Biochemist: Which surface of the target does this binder cover?

Structural biologist: The target is a bacterial DNA-binding protein, and the 72-residue minibinder covers a patch of its strands and neighboring loops. A binder helix lies across the patch, while a binder strand pairs with a target strand. All structures and binding effects here are predicted, not measured.

Biochemist: The target sequence is MEIDRPLPNPMTPEAKPYWDGLREQKLMLPKCGACGHVFWYPRVACPRCHARSIGWIQSKGRGTLHAFEIGYQSFNKAFKVPTPYVLAMVELAEGPRMLSNLINVEADPRKLTCDMPVEVVFSKLTDEVTLPLFQPAGR

The starting binder is DLEDRRDLAELLSVLLEMVAYADGVPDPDDPDSPPRIFIMQTKSRRVRVRVRPFRVDGEVRAVLRIEDISGQ

Structure prediction before any mutation:
Amino acid sequence: MEIDRPLPNPMTPEAKPYWDGLREQKLMLPKCGACGHVFWYPRVACPRCHARSIGWIQSKGRGTLHAFEIGYQSFNKAFKVPTPYVLAMVELAEGPRMLSNLINVEADPRKLTCDMPVEVVFSKLTDEVTLPLFQPAGR
Amino acid sequence: DLEDRRDLAELLSVLLEMVAYADGVPDPDDPDSPPRIFIMQTKSRRVRVRVRPFRVDGEVRAVLRIEDISGQ
Repeated sequence: MEIDRPLPNPMTPEAKPYWDGLREQKLMLPKCGACGHVFWYPRVACPRCHARSIGWIQSKGRGTLHAFEIGYQSFNKAFKVPTPYVLAMVELAEGPRMLSNLINVEADPRKLTCDMPVEVVFSKLTDEVTLPLFQPAGR
Repeated sequence: DLEDRRDLAELLSVLLEMVAYADGVPDPDDPDSPPRIFIMQTKSRRVRVRVRPFRVDGEVRAVLRIEDISGQ
């Protein structure tokens, strides 16, 4: 089975726990062992204090819609992404902001509200790749 | 005005992250390729953004046109 789609983030060695977690329907976040900073996406060193002692926590998969984009075009000829689509910046309850897509919504800026609650939905793309997407959370 | 500058800085920060993340861009080597046009919203602003990449000396650059459409 072959994937002909660019992944939203590179599969680096330091990101292995993140991608392994997604396959198990867990959103894993790196946490600095020195200063406690929780961040997204995994790096070899903490982006705040530069320590190389990086641990992991599991996100509850809940957050708020910090910002969003309505896309009306698809430039990836290998994969036709349905348009319009919603690109989301999600502020996770654990602190970091992450980029994803918002699904199960109408892609209309008048029907979306910044700060609305959202929750993760794990979307299997291949046997090896599962993506963390988001949808409106229950009240 | 200090709040306005912070709002603009937040808008630009969000915009740059989302443009870098986006699934594909217009071909920087094709002047007839249409620009990427999208609506972006933060807490304080709704904007229409037009992105047109181009190549200068092997380096890809982009013109971004931003129209505030919060009243629309």

Each variant is compared with the parent, the best design so far. Take R36W with F38E. In the binder's first strand, R36 forms a salt bridge with target E69 and touches F75, while F38 rests against E69.

Structural biologist: Computed binding goes down sharply, and no reliable pose emerges. Replacing E69's positive partner while placing another acid nearby probably creates repulsion, though the mutations are not separated.

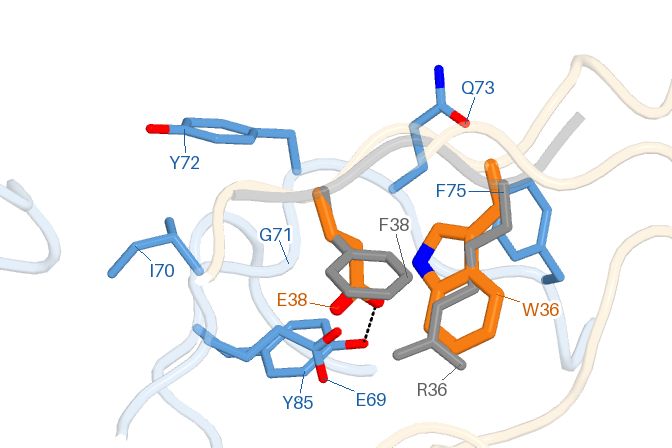
R36W and F38E near target E69 and F75, with old side chains gray, new ones orange and target residues blue. Only one of the repeated predictions is pictured each time, with dashes for its possible hydrogen bonds; a bond that most other predictions lack is treated as absent in the text.

Biochemist: What about E10D with Y21M, in the helix? E10 makes polar contacts with target H66 and R97, and Y21 lies against target P8, L87, L99 and S100.

Structural biologist: The pair is predicted to weaken binding. D10 keeps both polar contacts, but M21 retains only L99, and binder contacts with target P109 disappear. A flexible chain probably covers this patch less well than a ring.

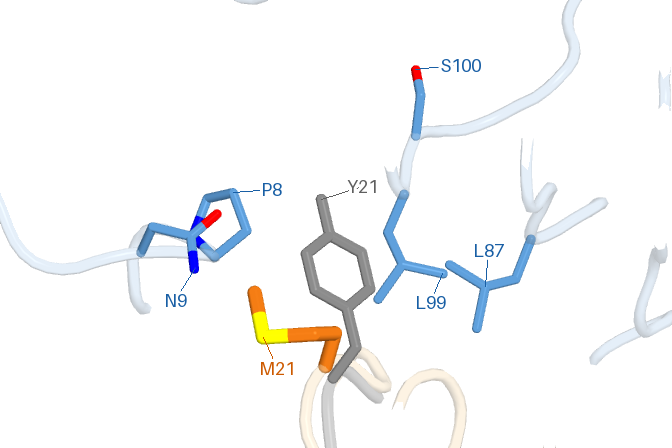
Y21M with target P8, L87, L99 and S100.

Biochemist: And P26F with F38R? Binder loop residue P26 touches target F75, and F38 meets target E69.

Structural biologist: This is expected to reduce affinity. The binder shifts, and F26 only grazes target N76. R38 forms a salt bridge with E69 but R36 loses its own, so the added charge seems merely to trade partners.

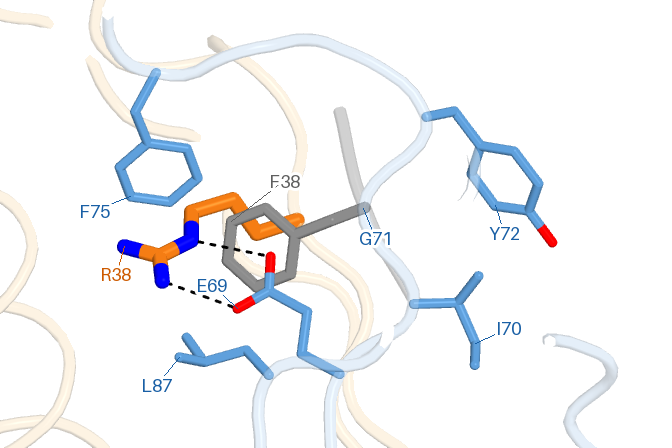
F38R with target E69, I70 and F75.

Biochemist: How does M40L fare? This strand methionine only brushes target F68 and E69.

Structural biologist: Computed binding goes up, and the variant becomes the parent. L40 is just as marginal, so contacts do not explain the gain. Less flexible leucine may steady the strand.

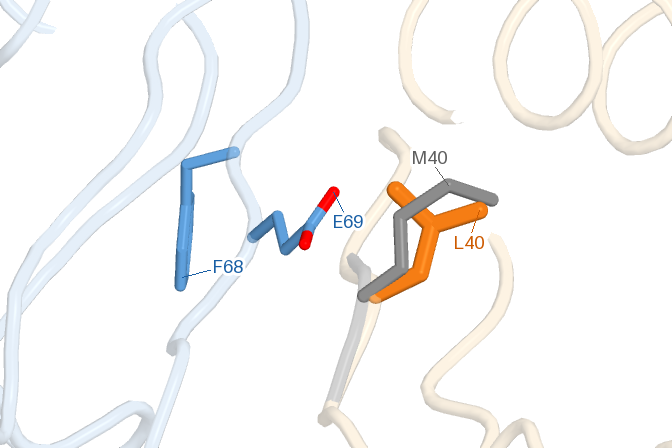
M40L beside target F68 and E69.

Biochemist: Consider D4N, at a helix position with no lasting target contact.

Structural biologist: Predicted binding is essentially unchanged, so the parent stays. N4 also makes no lasting contact, and the charge here appears to matter little.

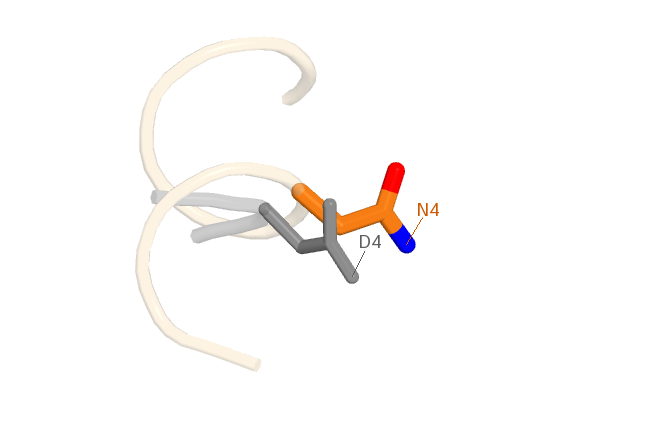
D4N, with no target residue near enough to show.

Biochemist: What of I37T? The backbone of this strand residue hydrogen-bonds to target Q73.

Structural biologist: It is expected to enhance affinity and is carried forward. T37 only skims target G71, Y72 and Q73. Elsewhere, binder M18 gains target M89 and binder D30 forms a salt bridge with target K77, while other contacts lapse, including P26 against target F75. Any benefit looks indirect.

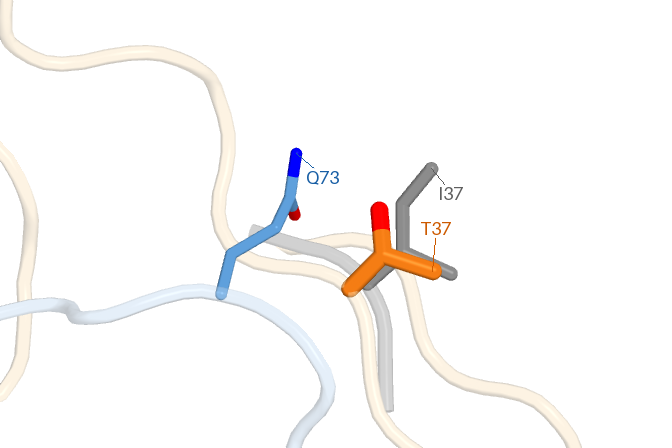
I37T beside target Q73.

Biochemist: Does S13G matter? That helix serine has no persistent contact with the target.

Structural biologist: The calculation disfavors it. G13 makes none either, so contacts offer no explanation, but glycine tends to destabilize helices and may loosen this one.

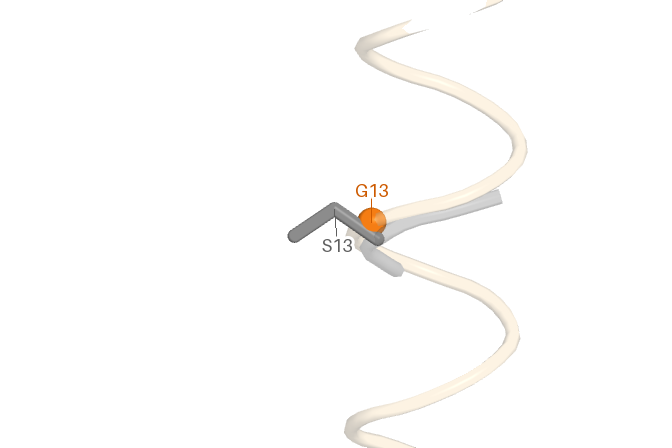
S13G, with no target residue within drawing range.

Biochemist: Take G24R with K43Q, both in loops. G24 grazes target F75, and K43 forms a salt bridge with target D115.

Structural biologist: Together they are predicted to weaken binding. R24 gains a salt bridge to target E69 and a hydrogen bond to Y85, while Q43 makes a neutral hydrogen bond to D115. Losing that charge pair may outweigh the gains, or arginine may suit the loop poorly.

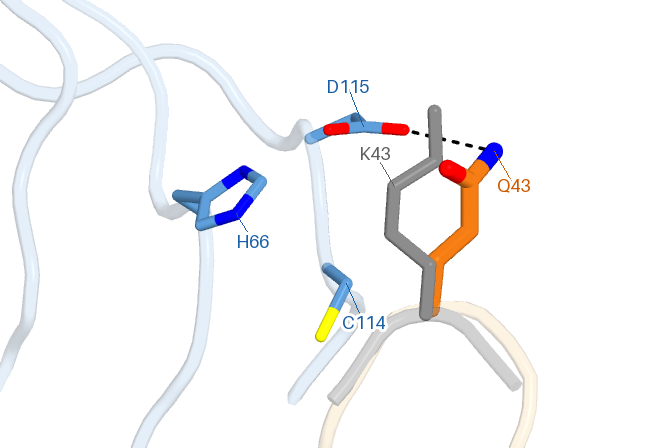
K43Q with target H66, C114 and D115.

Biochemist: And I39V? In the strand, I39 pairs its backbone with target I70 and leans on Y72.

Structural biologist: Computed binding goes down. V39 keeps both contacts and even touches target P109, though the D30 bridge to target K77 disappears. Local contacts do not explain the drop; perhaps valine fills the space less well.

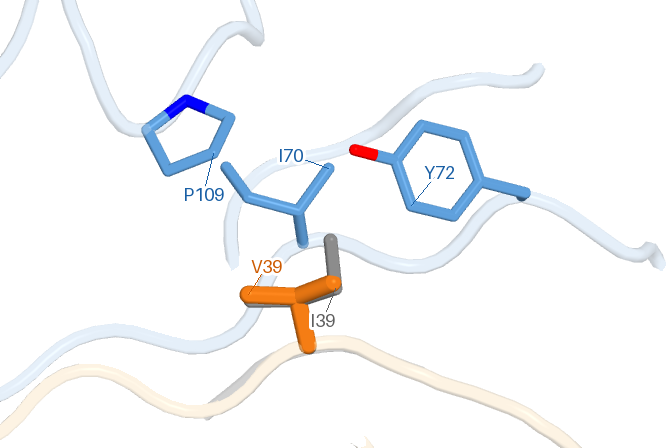
I39V among target I70, Y72 and P109.

Biochemist: How about A22F with F38Y? Loop residue A22 touches target F75, and F38 lies against target E69.

Structural biologist: The calculation strongly disfavors the pair. F22 reaches target P8 and F79 instead. Y38 still meets E69, but R36 loses its bridge there, and M18 loses target M89. The added bulk may disturb neighboring interactions.

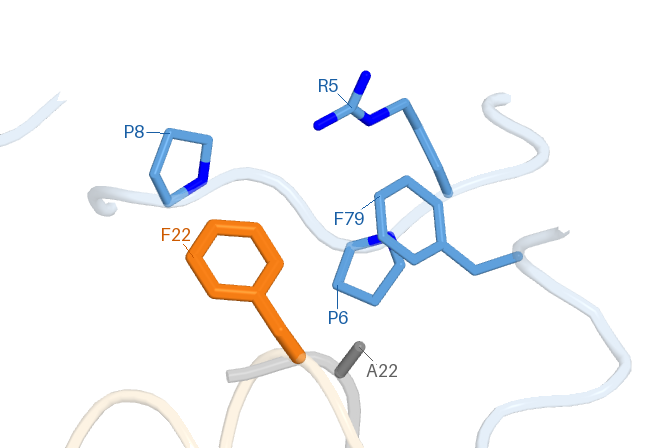
A22F near target P6, P8 and F79, with the old binder overlaid on the new pose.

Biochemist: What happens with L40F and Q41H, in the strand? L40 brushes target F68 and E69, while Q41 rests on F68 and pairs with its backbone.

Structural biologist: They are expected to reduce affinity greatly. H41 preserves those contacts and F40 presses against E69, but the binder moves and I39 loses its backbone bond to target I70. The rings probably disrupt the strand pairing.

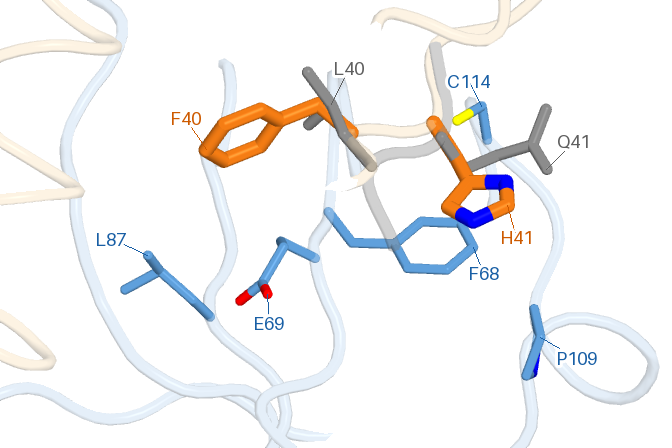
L40F and Q41H with target F68, E69 and P109.

Biochemist: Consider M18G. From the helix, M18 contacts target F68, E69, L87, A88, M89 and L99.

Structural biologist: Computed binding falls steeply. G18 has no stable contact, the binder repositions, and V14 loses target A67 and M89. New salt bridges from binder E3 and D7 to target R97 apparently cannot replace a buried hydrophobic side chain. Glycine may also weaken the helix.

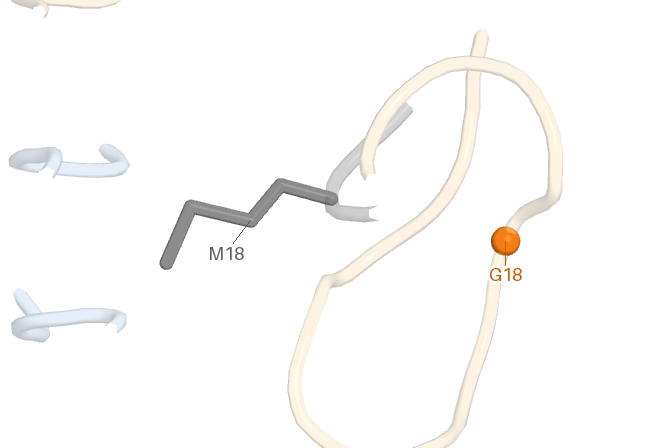
M18G, with the old binder overlaid on the new pose and no target residue close enough to show.

Biochemist: And M18S with F38M? M18 occupies that same hollow, and F38 touches target E69.

Structural biologist: This is predicted to weaken binding substantially. M38 keeps the E69 contact, but S18 scarcely reaches target E69, L87 and L99. As with glycine, an underfilled hollow is the likely cause.

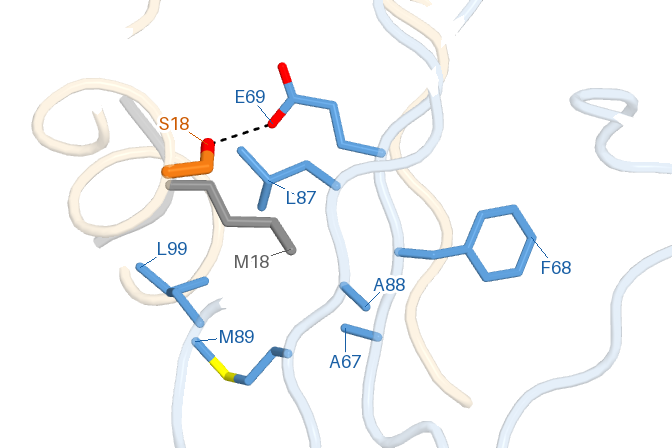
M18S facing target F68, L87, M89 and L99.

Biochemist: What about I39Y with R46W? I39 contacts target I70 and Y72. R46, in the second strand, lies against target P109 and hydrogen-bonds to its backbone.

Structural biologist: Computed binding goes down a long way. The pose changes: Y39 pairs with the backbone of target F68 instead of I70, and W46 meets target F68 and C114. The large rings seem to push the strand out of register.

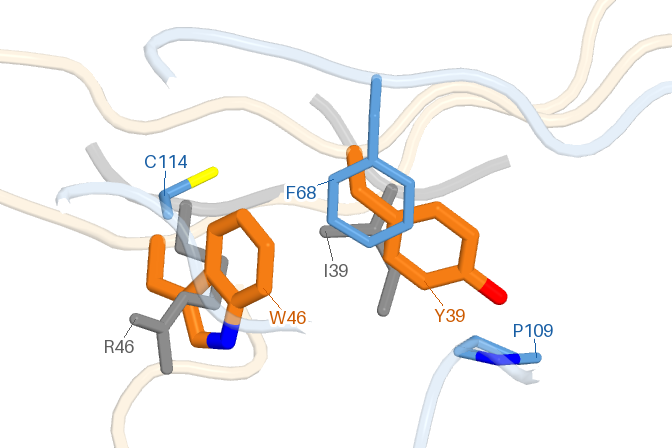
I39Y and R46W near target F68, P109 and C114, with the old binder overlaid on the new pose.

Biochemist: Take V14I with M18F, in the helix. V14 touches target A67 and M89, and M18 sits in the hollow by target L87 and L99.

Structural biologist: The calculation favors the pair, which becomes the parent. I14 keeps valine's contacts, while F18 keeps methionine's and adds A67. Fuller hydrophobic packing is the likely reason, though neither mutation can be credited alone.

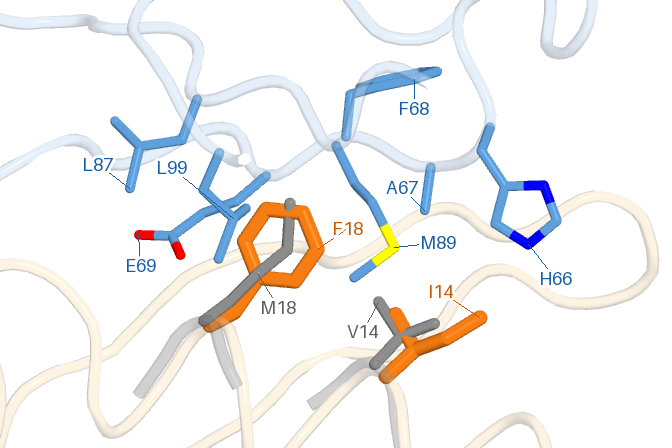
V14I and M18F against target A67, L87, M89 and L99.

Biochemist: How do Y21K and F38V fare? Y21 now covers target P8, L87 and L99, and F38 meets target E69.

Structural biologist: They are expected to reduce affinity. K21 retains only L99. V38 still touches E69, but R36 loses its bridge and binder D23 brings a like charge close to E69. As with methionine, losing the ring at 21 probably contributes.

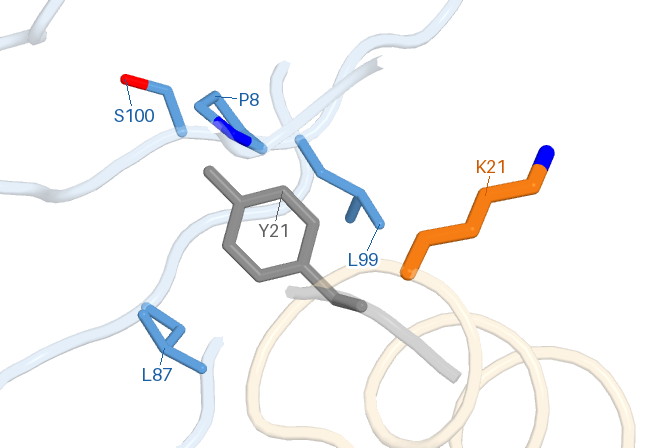
Y21K with target P8, L87, L99 and S100.

Biochemist: And F38L with L40F? In the strand, F38 rests on target E69, while L40 skims target F68 and E69.

Structural biologist: Predicted binding weakens severely. Both new side chains touch E69, and binder P35 loses its backbone hydrogen bond to target Q73. Phenylalanine at 40 has appeared in another strongly disfavored pair, suggesting crowding, but it is never tested alone.

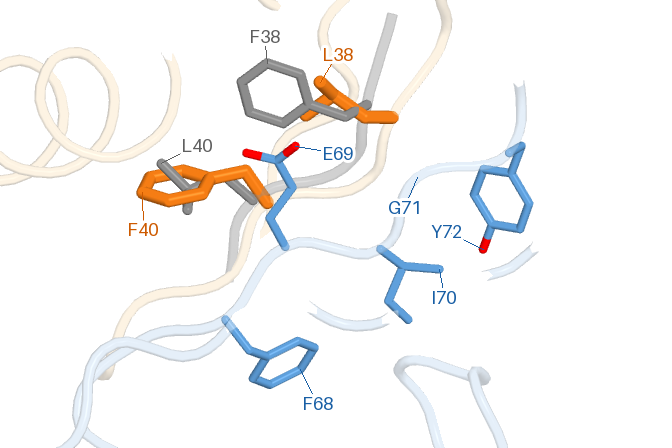
F38L and L40F along target F68, E69 and I70.

Biochemist: What of G24D with F38V? Loop residue G24 barely reaches target F75, and F38 lies against target E69.

Structural biologist: These are predicted to strengthen binding, and both are kept. D24 hydrogen-bonds to target S74 and the backbone of F75 and N76, and also touches V81. V38 contacts target E69 and I70, while binder Y21, D23 and P26 pick up target S100, P6 and F75, respectively. Aspartate is well suited to accepting backbone hydrogen bonds and plausibly anchors the loop, although its effect is not isolated from valine's.

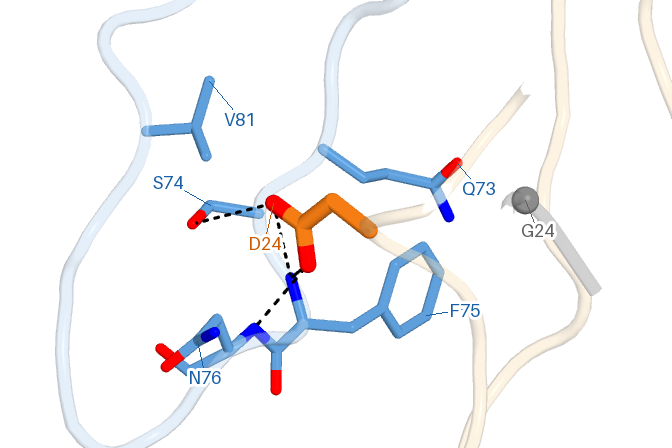
G24D beside target S74, F75, N76 and V81, with the old binder overlaid on the new pose.

Biochemist: Which design comes out best overall?

Structural biologist: That last variant, carrying V14I, M18F, G24D, I37T, F38V and M40L. Its computed binding is far better than the starting design's, and its interface is confidently predicted.

Its sequence is DLEDRRDLAELLSILLEFVAYADDVPDPDDPDSPPRTVILQTKSRRVRVRVRPFRVDGEVRAVLRIEDISGQ

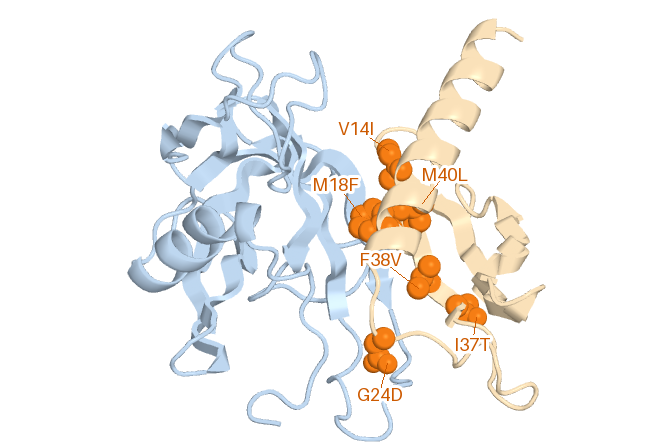
The final complex, with the target pale blue, the binder pale orange and side chains that differ from the start as orange spheres.

Biochemist: So what does this target want from a binder?

Structural biologist: The predictions favor a helix that fills the hydrophobic surface around target A67, L87, M89 and L99, with isoleucine at binder position 14, phenylalanine at 18 and tyrosine at 21. They favor a strand whose backbone at 39 and 41 pairs with target I70 and F68, carrying threonine at 37, valine at 38, isoleucine at 39 and leucine at 40.

Around that core, the favored design has aspartate at 24 for the target's S74 to N76 loop, R36 and K43 opposite target E69 and D115, E10 by target H66, and R46 against target P109. Many of these preferences rest on paired mutations, so individual contributions remain uncertain.

The calculations argue against small residues at 18, glycine within the helix, flexible chains replacing the ring at 21, new aromatic bulk along the paired strand, and mutations that cost R36 or K43 its salt bridge.